An exposed valine sits on a strand of the CENP-V/GFA domain-containing protein from Naegleria, offering a small nonpolar surface near a glutamate and a lysine. This protein is the target for a 92-residue minibinder. Every structure here is modeled, and every verdict on binding is a prediction drawn from the modeled interface, not a measurement.

Target sequence, possibly a single domain: MQILTFSCHCGFMQCETAQSPESLQNLQVLDCNCSICKKKGFLHHIVSESNFVLKSPSSLSDLGCYTFQTHVAKHYFCPKCGICTFYKPRSNPDGWSVNMRCIVDECKVDYQVEKFDGENWEENAAAIKHLSE

Starting binder: GEEPVVRFSFDTKRDARIVYERGKDPRLVLRELKKLRKDALETKDFFLEEARERGDKKLARLIEKKRKYFEKVFRKKLKEVEEAIEEAEKRQ

The predicted pose of the binder on its target:
Amino acid sequence: MQILTFSCHCGFMQCETAQSPESLQNLQVLDCNCSICKKKGFLHHIVSESNFVLKSPSSLSDLGCYTFQTHVAKHYFCPKCGICTFYKPRSNPDGWSVNMRCIVDECKVDYQVEKFDGENWEENAAAIKHLSE
Amino acid sequence: GEEPVVRFSFDTKRDARIVYERGKDPRLVLRELKKLRKDALETKDFFLEEARERGDKKLARLIEKKRKYFEKVFRKKLKEVEEAIEEAEKRQ
Repeated sequence: MQILTFSCHCGFMQCETAQSPESLQNLQVLDCNCSICKKKGFLHHIVSESNFVLKSPSSLSDLGCYTFQTHVAKHYFCPKCGICTFYKPRSNPDGWSVNMRCIVDECKVDYQVEKFDGENWEENAAAIKHLSE
Repeated sequence: GEEPVVRFSFDTKRDARIVYERGKDPRLVLRELKKLRKDALETKDFFLEEARERGDKKLARLIEKKRKYFEKVFRKKLKEVEEAIEEAEKRQ
């Protein structure tokens, strides 16, 4: 098992994920083409709830949160520097999506970037549900 | 029974729930619930051990609190499923 640490620019918003040796050998992140993901520059590291820890702040209520349309996805962001370090995706309500671009410099991991067609979200969401199971 | 059986769900108020879909075989639900509990608690223990090794006392306390909350949620759900199994067996 290995801990990966993620942070916004100012350090206020941080989380950790836990990865097995098997997961690290085949670590894939998703590059989603939908409007909000492109505008964020978000690379999706999707994890289960048990593999995620909110490190800072102490409560999600201290974060900015944006929702739209169905209001299912909860787009968290740092209220100080604005960085979207992680969020609760519509596709994986039993887990989290963590922005791989926010990985701290001390963490060295190899990963593969895989294109994901988020513009056809309903058709493609089934293919990624397992990533948070 | 074709619905998803067991998983966590979270929102902005730190409300952790275990989703259990009605109509599933309660013995199958019990098996999956025990597996989810084992995996969730073992992973939280790993995070806790790592936080303690780094001397991060604040994070360790946050993880301990989350772990206790997970155990409480699991205990409640396990009791519900076990009662459903007992009721089903009485009807046989």

The binder faces the site around that valine, target Val53, with its first strand, the following loop and two helices. All changes are in the binder, and each variant is built on and compared with the current lead, initially the starting design.

## Variant 1

What follows from Phe8→Leu/Phe10→Arg/Lys58→Asp? Phe8 in the strand and Phe10 in the loop rest against target Glu49, while Lys58 in the second helix grazes target Ser58.

The variant is predicted to diminish binding sharply, and it cannot be placed reliably on the target. Losing both aromatic rings may remove too much contact surface.

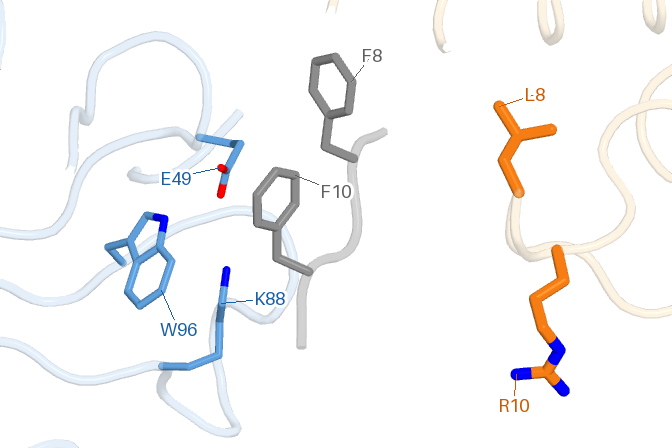
Phe8→Leu/Phe10→Arg is shown with old side chains in gray, new ones in orange, and target Glu49, Lys88 and Trp96 in blue. The close-ups each come from a single predicted structure, whose polar contacts are dashed; some don't hold up in repeat predictions, and the text doesn't count them.

## Variant 2

How does Phe10→Val/Glu50→Pro fare? Phe10 meets target Glu49, and Glu50 in the first helix lies against target Ile3.

Predicted binding diminishes greatly, with no dependable bound arrangement. Proline lacks the backbone hydrogen that a helix needs, so distortion is plausible, though the smaller valine may contribute.

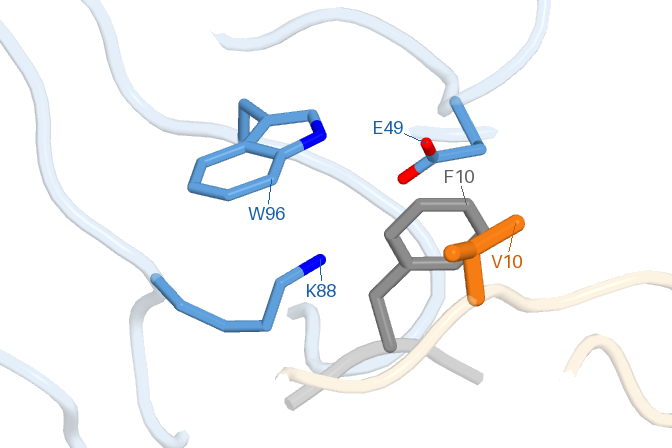
Phe10→Val appears with target Glu49, Lys88 and Trp96.

## Variant 3

What does Phe8→Arg/Leu59→His/Leu62→Lys do? Phe8 contacts target Glu49, while the two second-helix leucines touch target Lys55 and Ser58, respectively.

It is predicted to diminish binding steeply, leaving the binder's position uncertain. Three nonpolar side chains turn polar or charged, which probably makes them costlier to bury.

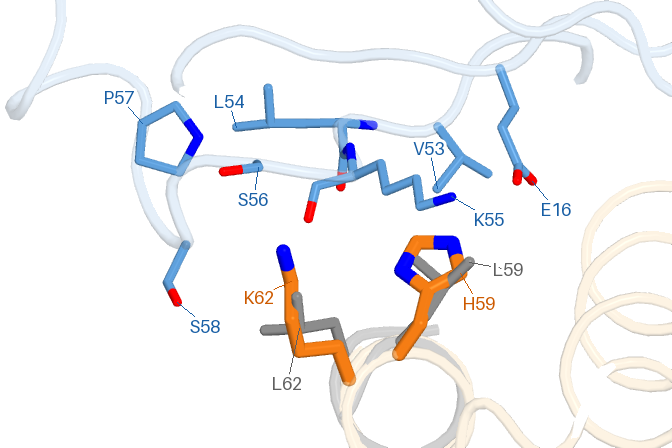
Leu59→His/Leu62→Lys is drawn with target Glu16, Val53, Lys55 and Ser58.

## Variant 4

What comes of Phe8→His/Asp11→Glu/Phe47→Ile? Phe8 meets target Glu49, and loop residue Asp11 has no steady partner. Phe47 reaches from the first helix across target Ile3, Glu16, Thr17, Ala18, Asn51, Phe52 and Val53.

Modeled binding diminishes severely, and no trustworthy complex emerges. Branched isoleucine probably cannot cover this broad patch as a flat ring does, although that change is not tested alone.

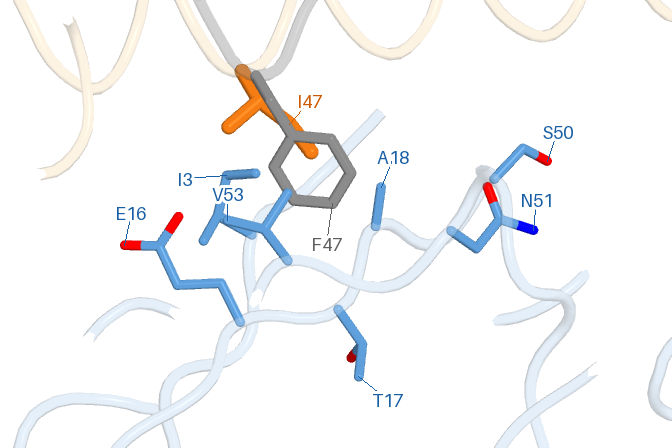
Phe47→Ile is shown with target Ile3, Glu16, Ala18 and Val53.

## Variant 5

How does binding respond to Ser9→Arg/Phe46→His/Phe70→Glu? Phe46 in the first helix covers target Met1, Gln2, Ile3 and Ala18. Ser9 in the strand brushes target Pro93, and Phe70 in the second helix skims target Glu49.

The set is predicted to diminish binding heavily, with no clear placement. Histidine may be too polar for its largely greasy patch, and the new glutamate may repel target Glu49.

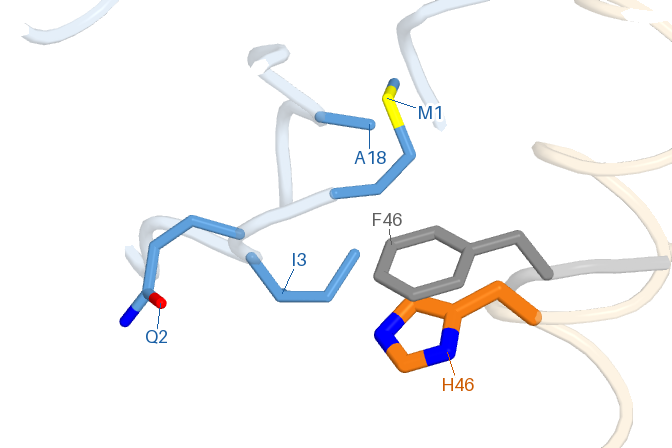
Phe46→His appears with target Met1, Gln2, Ile3 and Ala18.

## Variant 6

What is the effect of Asp56→Gln/Ile63→Phe? Asp56, between the helices, grazes target Lys55, and Ile63 in the second helix leans on target Val53.

Expected binding diminishes sharply, and the bound geometry is unresolved. The larger ring might crowd the helices, while glutamine gives up a possible attraction to the target lysine.

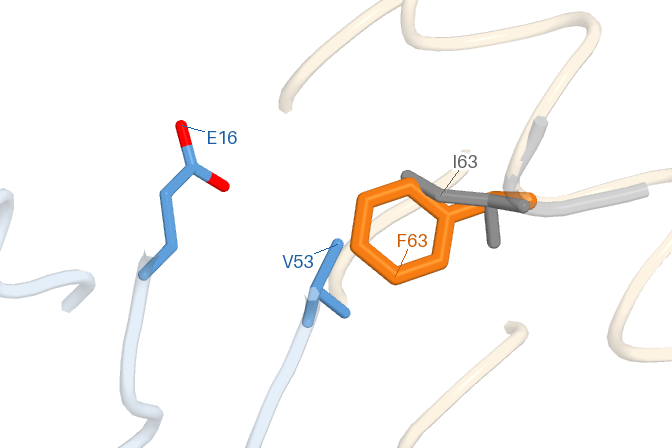
Ile63→Phe is drawn with target Glu16 and Val53.

## Variant 7

What happens with Phe10→Leu/Leu59→Glu? The original residues rest against target Glu49 and Lys55, respectively.

The pair is predicted to diminish binding greatly and yields no reliable complex. Glutamate could pair with target Lys55, but repulsion from nearby target Glu16, or the loss of the loop's ring, may outweigh that.

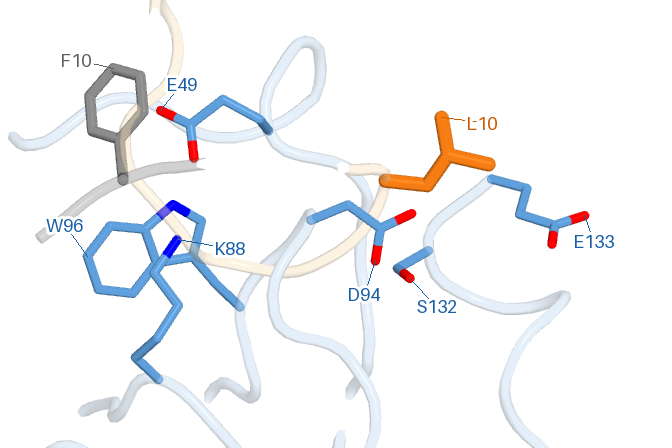
Phe10→Leu is shown with target Glu49, Lys88, Asp94 and Trp96.

## Variant 8

Where does Asp11→Pro/Ile63→Lys/Phe70→Tyr take the design? Asp11 makes no lasting target contact, Ile63 meets target Val53, and Phe70 brushes target Glu49.

Predicted binding diminishes steeply, with the binder's placement in doubt. A charge beside the target valine is probably unwelcome, and proline may also constrain the loop.

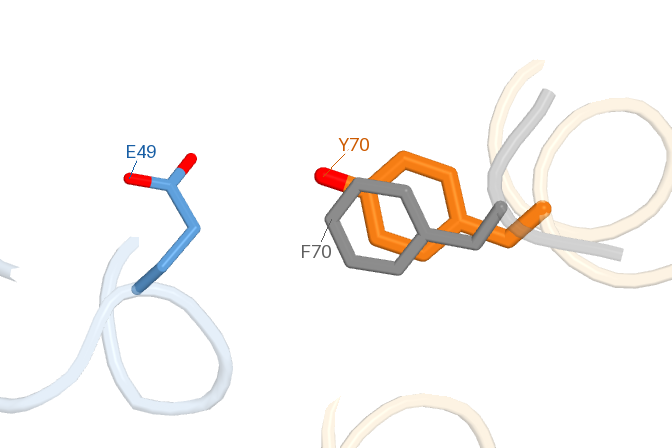
Phe70→Tyr appears with target Glu49.

## Variant 9

What results from Ala40→Glu/Asp56→Asn? Ala40 in the first helix lightly touches target Ser50, as Asp56 does target Lys55.

These changes are predicted to diminish binding severely, and no dependable arrangement is found. Such faint contacts do not explain the loss, though the added acid might repel target Glu49.

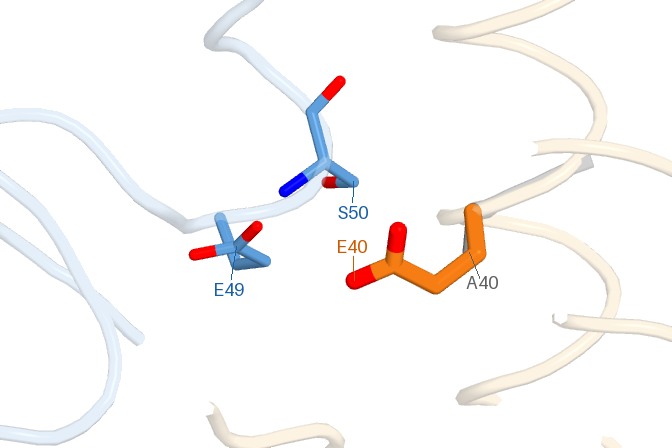
Ala40→Glu is drawn with target Glu49 and Ser50.

## Variant 10

How does Leu59→Tyr/Lys66→Arg fare? Both sit in the second helix, where Leu59 touches target Lys55 and Lys66 has no steady partner.

The pair is predicted to boost binding, and this variant becomes the current lead. Tyr59 lies against target Glu16, Val53 and Lys55 and hydrogen-bonds to the glutamate, while binder Leu62 and Ile63 ease away from the target. Arg66 finds no lasting contact. Tyrosine's nonpolar ring and polar tip seem suited to this mixed surface, although neither change is isolated.

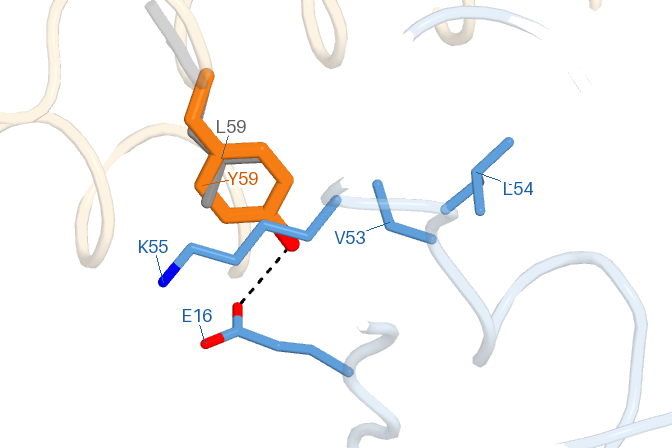
Leu59→Tyr is shown with target Glu16, Val53, Leu54 and Lys55.

## Variant 11

What does Phe8→Leu/Leu62→Arg do? In the current lead, Phe8 only skims target Asp94, and Leu62 grazes target Leu54, Lys55 and Ser58.

Predicted binding is essentially unchanged, so the lead stays. Arg62 hydrogen-bonds to the backbone of target Leu54 and Lys55 and rests on target Ser58, while Leu8 still skims target Asp94. The new bonds may merely repay the cost of drawing a flexible, charged side chain out of water.

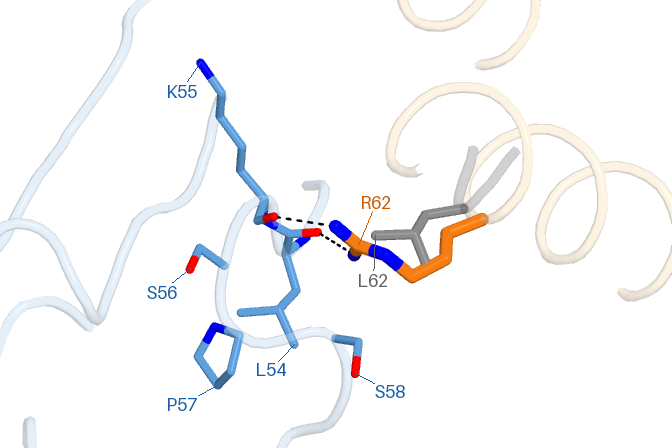
Leu62→Arg appears with target Leu54 through Ser58.

## Variant 12

What follows from Arg54→Asn/Tyr59→Arg/Leu62→Pro? Arg54 in the first helix forms a salt bridge with target Glu16, Tyr59 hydrogen-bonds to the same acid, and Leu62 brushes target Leu54, Lys55 and Ser58.

The variant is predicted to diminish binding sharply and cannot be positioned reliably. Replacing both polar partners of target Glu16 is a likely cause, and proline may disrupt the second helix.

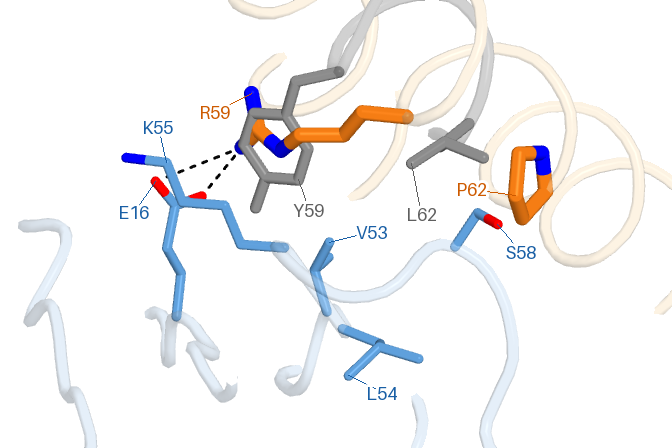
Tyr59→Arg/Leu62→Pro is drawn with target Glu16, Val53, Lys55 and Ser58.

## Variant 13

How does binding respond to Arg7→Ala/Phe46→Met? Arg7 in the strand forms a salt bridge with target Asp94 and also contacts target Lys129 and Glu133. Phe46 covers target Met1, Gln2 and Ile3.

Modeled binding diminishes greatly, and the binder shifts. Ala7 holds no steady contact, Met46 keeps only target Met1 and Ile3, and binder Phe47 loses target Phe52. Loosening two separate footholds together may explain the movement.

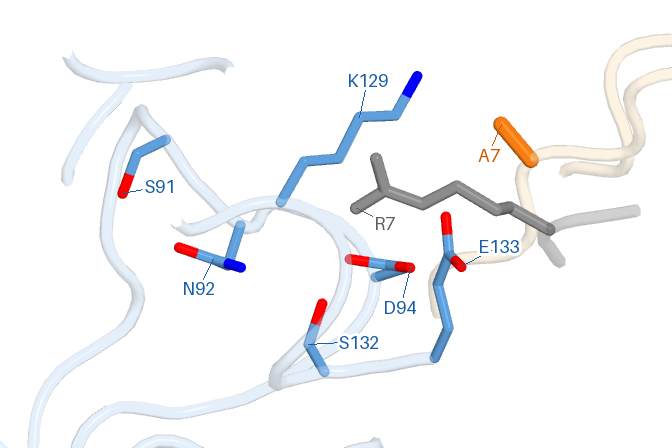
Arg7→Ala is shown with target Asp94, Lys129 and Glu133.

## Variant 14

What comes of Thr12→Gly/Arg14→Asp/Asp15→Glu? None of these loop residues has a steady target contact in the current lead.

The trio is predicted to boost binding and is carried forward. Gly12 grazes target Lys74, Asp14 meets target Leu60, and Glu15 remains free. Binder Pro4, Phe8 and Phe10 gain contacts with target Glu133, Asp94 and Lys74, respectively, although binder Arg7 loses its salt bridge. A more flexible, more acidic loop may settle better beside the target's lysines.

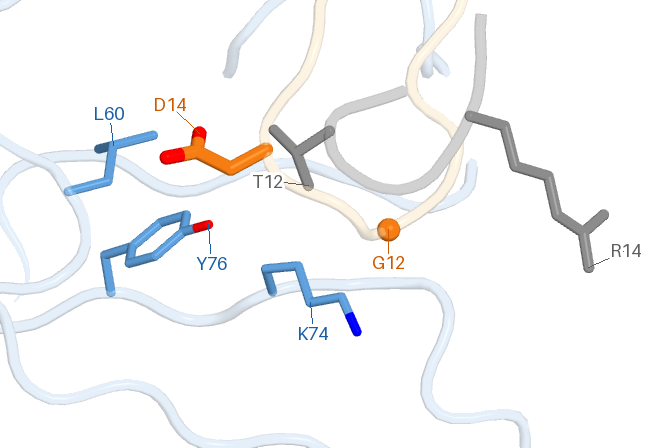
Thr12→Gly/Arg14→Asp appears with target Leu60, Lys74 and Tyr76.

## Variant 15

What is the effect of Ser9→Met/Phe10→Arg/Leu62→Arg? Ser9 skims target Pro93 and Asp94, and Leu62 touches target Ser58. Phe10 now lies against target Lys74, Lys88 and Pro93, sharing a backbone hydrogen bond with the proline.

The variant is predicted to diminish binding. Met9 presses against target Pro93 and Asp94, Arg10 forms a salt bridge with target Glu49, and Arg62 again bonds to the target backbone. These gains apparently fail to replace the ring's contacts and others lost nearby.

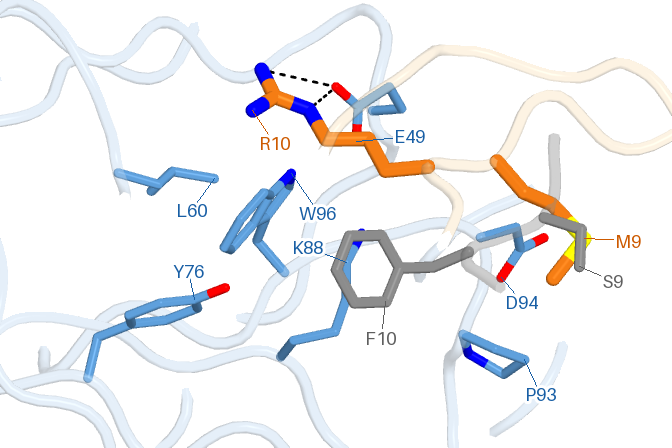
Ser9→Met/Phe10→Arg is drawn with target Glu49, Lys88, Pro93 and Asp94.

## Variant 16

What happens with Ser9→Phe/Lys44→Thr/Arg66→Lys? Ser9 brushes target Pro93 and Asp94. Lys44 in the first helix hydrogen-bonds to the backbone of target Glu49, Ser50 and Phe52, and Arg66 now forms a salt bridge with target Glu49.

Predicted binding diminishes steeply. Phe9 rests on target Pro93 and Asp94, Thr44 has no steady contact, and Lys66 bonds to the backbone of target Phe52. Threonine is probably too short to reach the carbonyls that lysine's charged tip gathers.

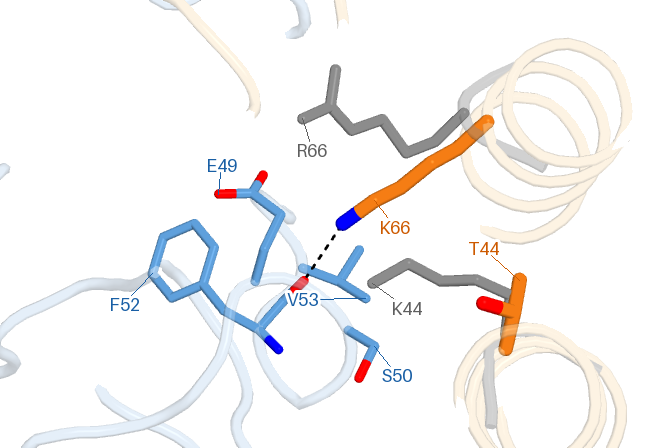
Lys44→Thr/Arg66→Lys is shown with target Glu49, Ser50, Phe52 and Val53.

## Variant 17

How does Ser9→Gly/Ala40→Ile/Leu62→Met fare? Ser9 grazes target Pro93 and Asp94, Ala40 skims target Ser50, and Leu62 contacts target Ser58.

The set is predicted to diminish binding heavily. Ile40 sits against target Ser50 and Met62 spreads over target Leu54, Lys55 and Ser58, but binder Phe10 loses target Lys74 and its bond to target Pro93. Glycine may slacken the strand, or the added bulk may displace the binder.

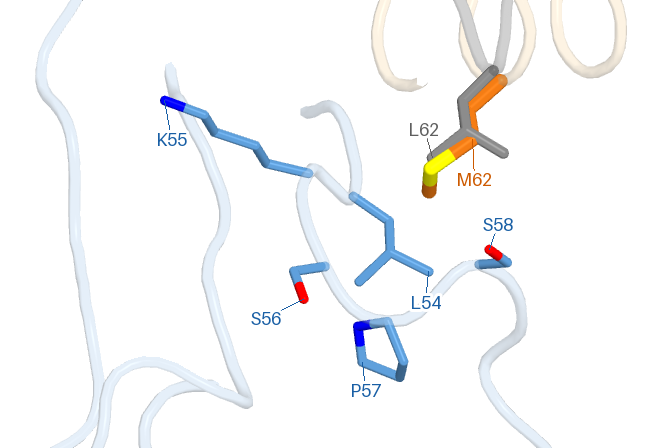
Leu62→Met appears with target Leu54 through Ser58.

## Variant 18

What results from Phe47→Leu/Arg54→Gln/Tyr59→Gly? All three original residues contact target Glu16, and both rings also touch target Val53.

Expected binding diminishes severely, with no trustworthy complex. Removing the rings and the salt bridge together probably strips the center of the interface.

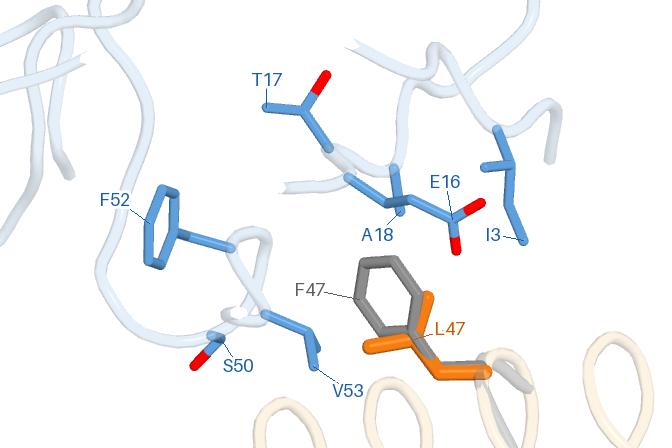
Phe47→Leu is drawn with target Ile3, Glu16, Ala18 and Val53.

## Variant 19

What does Phe8→Leu/Thr43→Ile do? Phe8 lies against target Glu49 and Asp94, and Thr43 in the first helix meets target Asn51.

The pair is predicted to diminish binding. Leu8 keeps only target Glu49, Ile43 adds target Ser50, and binder Phe10 trades target Lys74 and Pro93 for target Glu49. Since Phe8→Leu also appears in a neutral variant, the cost may come from disturbing the remodeled loop or from placing isoleucine against polar residues.

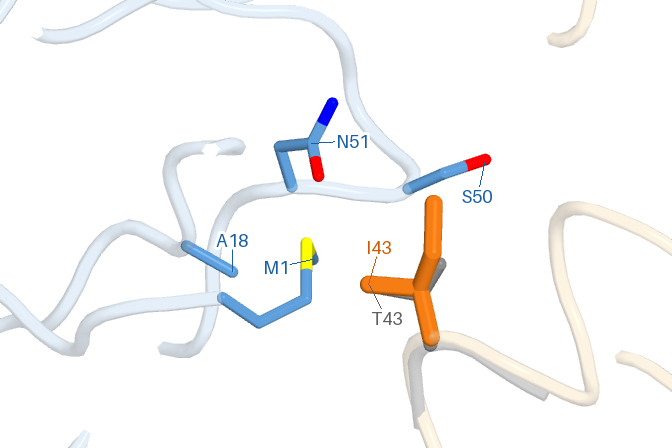
Thr43→Ile is shown with target Met1, Ala18, Ser50 and Asn51.

## What the target wants

The best design is variant 14, which carries Thr12→Gly/Arg14→Asp/Asp15→Glu/Leu59→Tyr/Lys66→Arg. Together, these changes are predicted to boost binding greatly over the start, and the interface is modeled with confidence.

Final binder: GEEPVVRFSFDGKDEARIVYERGKDPRLVLRELKKLRKDALETKDFFLEEARERGDKKYARLIEKRRKYFEKVFRKKLKEVEEAIEEAEKRQ

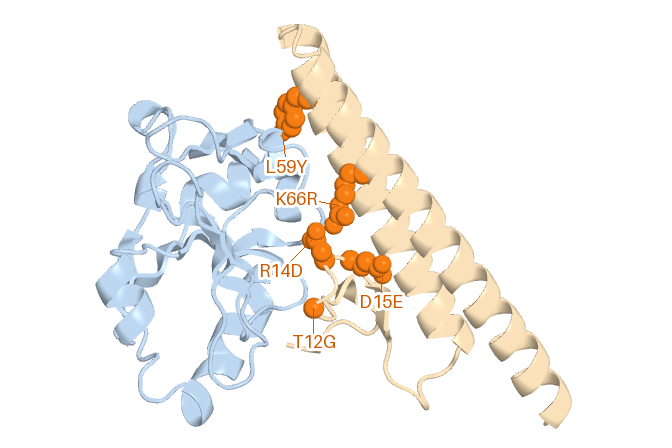
The final complex shows the target in pale blue and the binder in pale orange, with side chains that differ from the start as orange spheres.

The predictions favor an aromatic center: binder Phe46 over target Met1 and Ile3, binder Phe47 across target Ile3, Ala18 and Val53, and binder Tyr59 on target Val53 with its hydroxyl reaching target Glu16. Around it they favor long, positively charged side chains, with binder Arg54 paired to target Glu16, binder Arg66 to target Glu49, and binder Lys44 to the target backbone. At the edge, they favor a glycine-containing, acidic loop that lets binder Phe10 lie against target Lys74, Lys88 and Pro93.

Because the changes come in groups, advice on any single position is an inference. Still, the predictions argue against replacing the rings at binder positions 10, 46 and 47, shortening binder Lys44, placing charges at binder positions 59 or 63, or putting proline in the contacting helices. They also give no reason to pursue extra contacts at binder positions 9, 40 or 62 at the expense of those the loop already makes.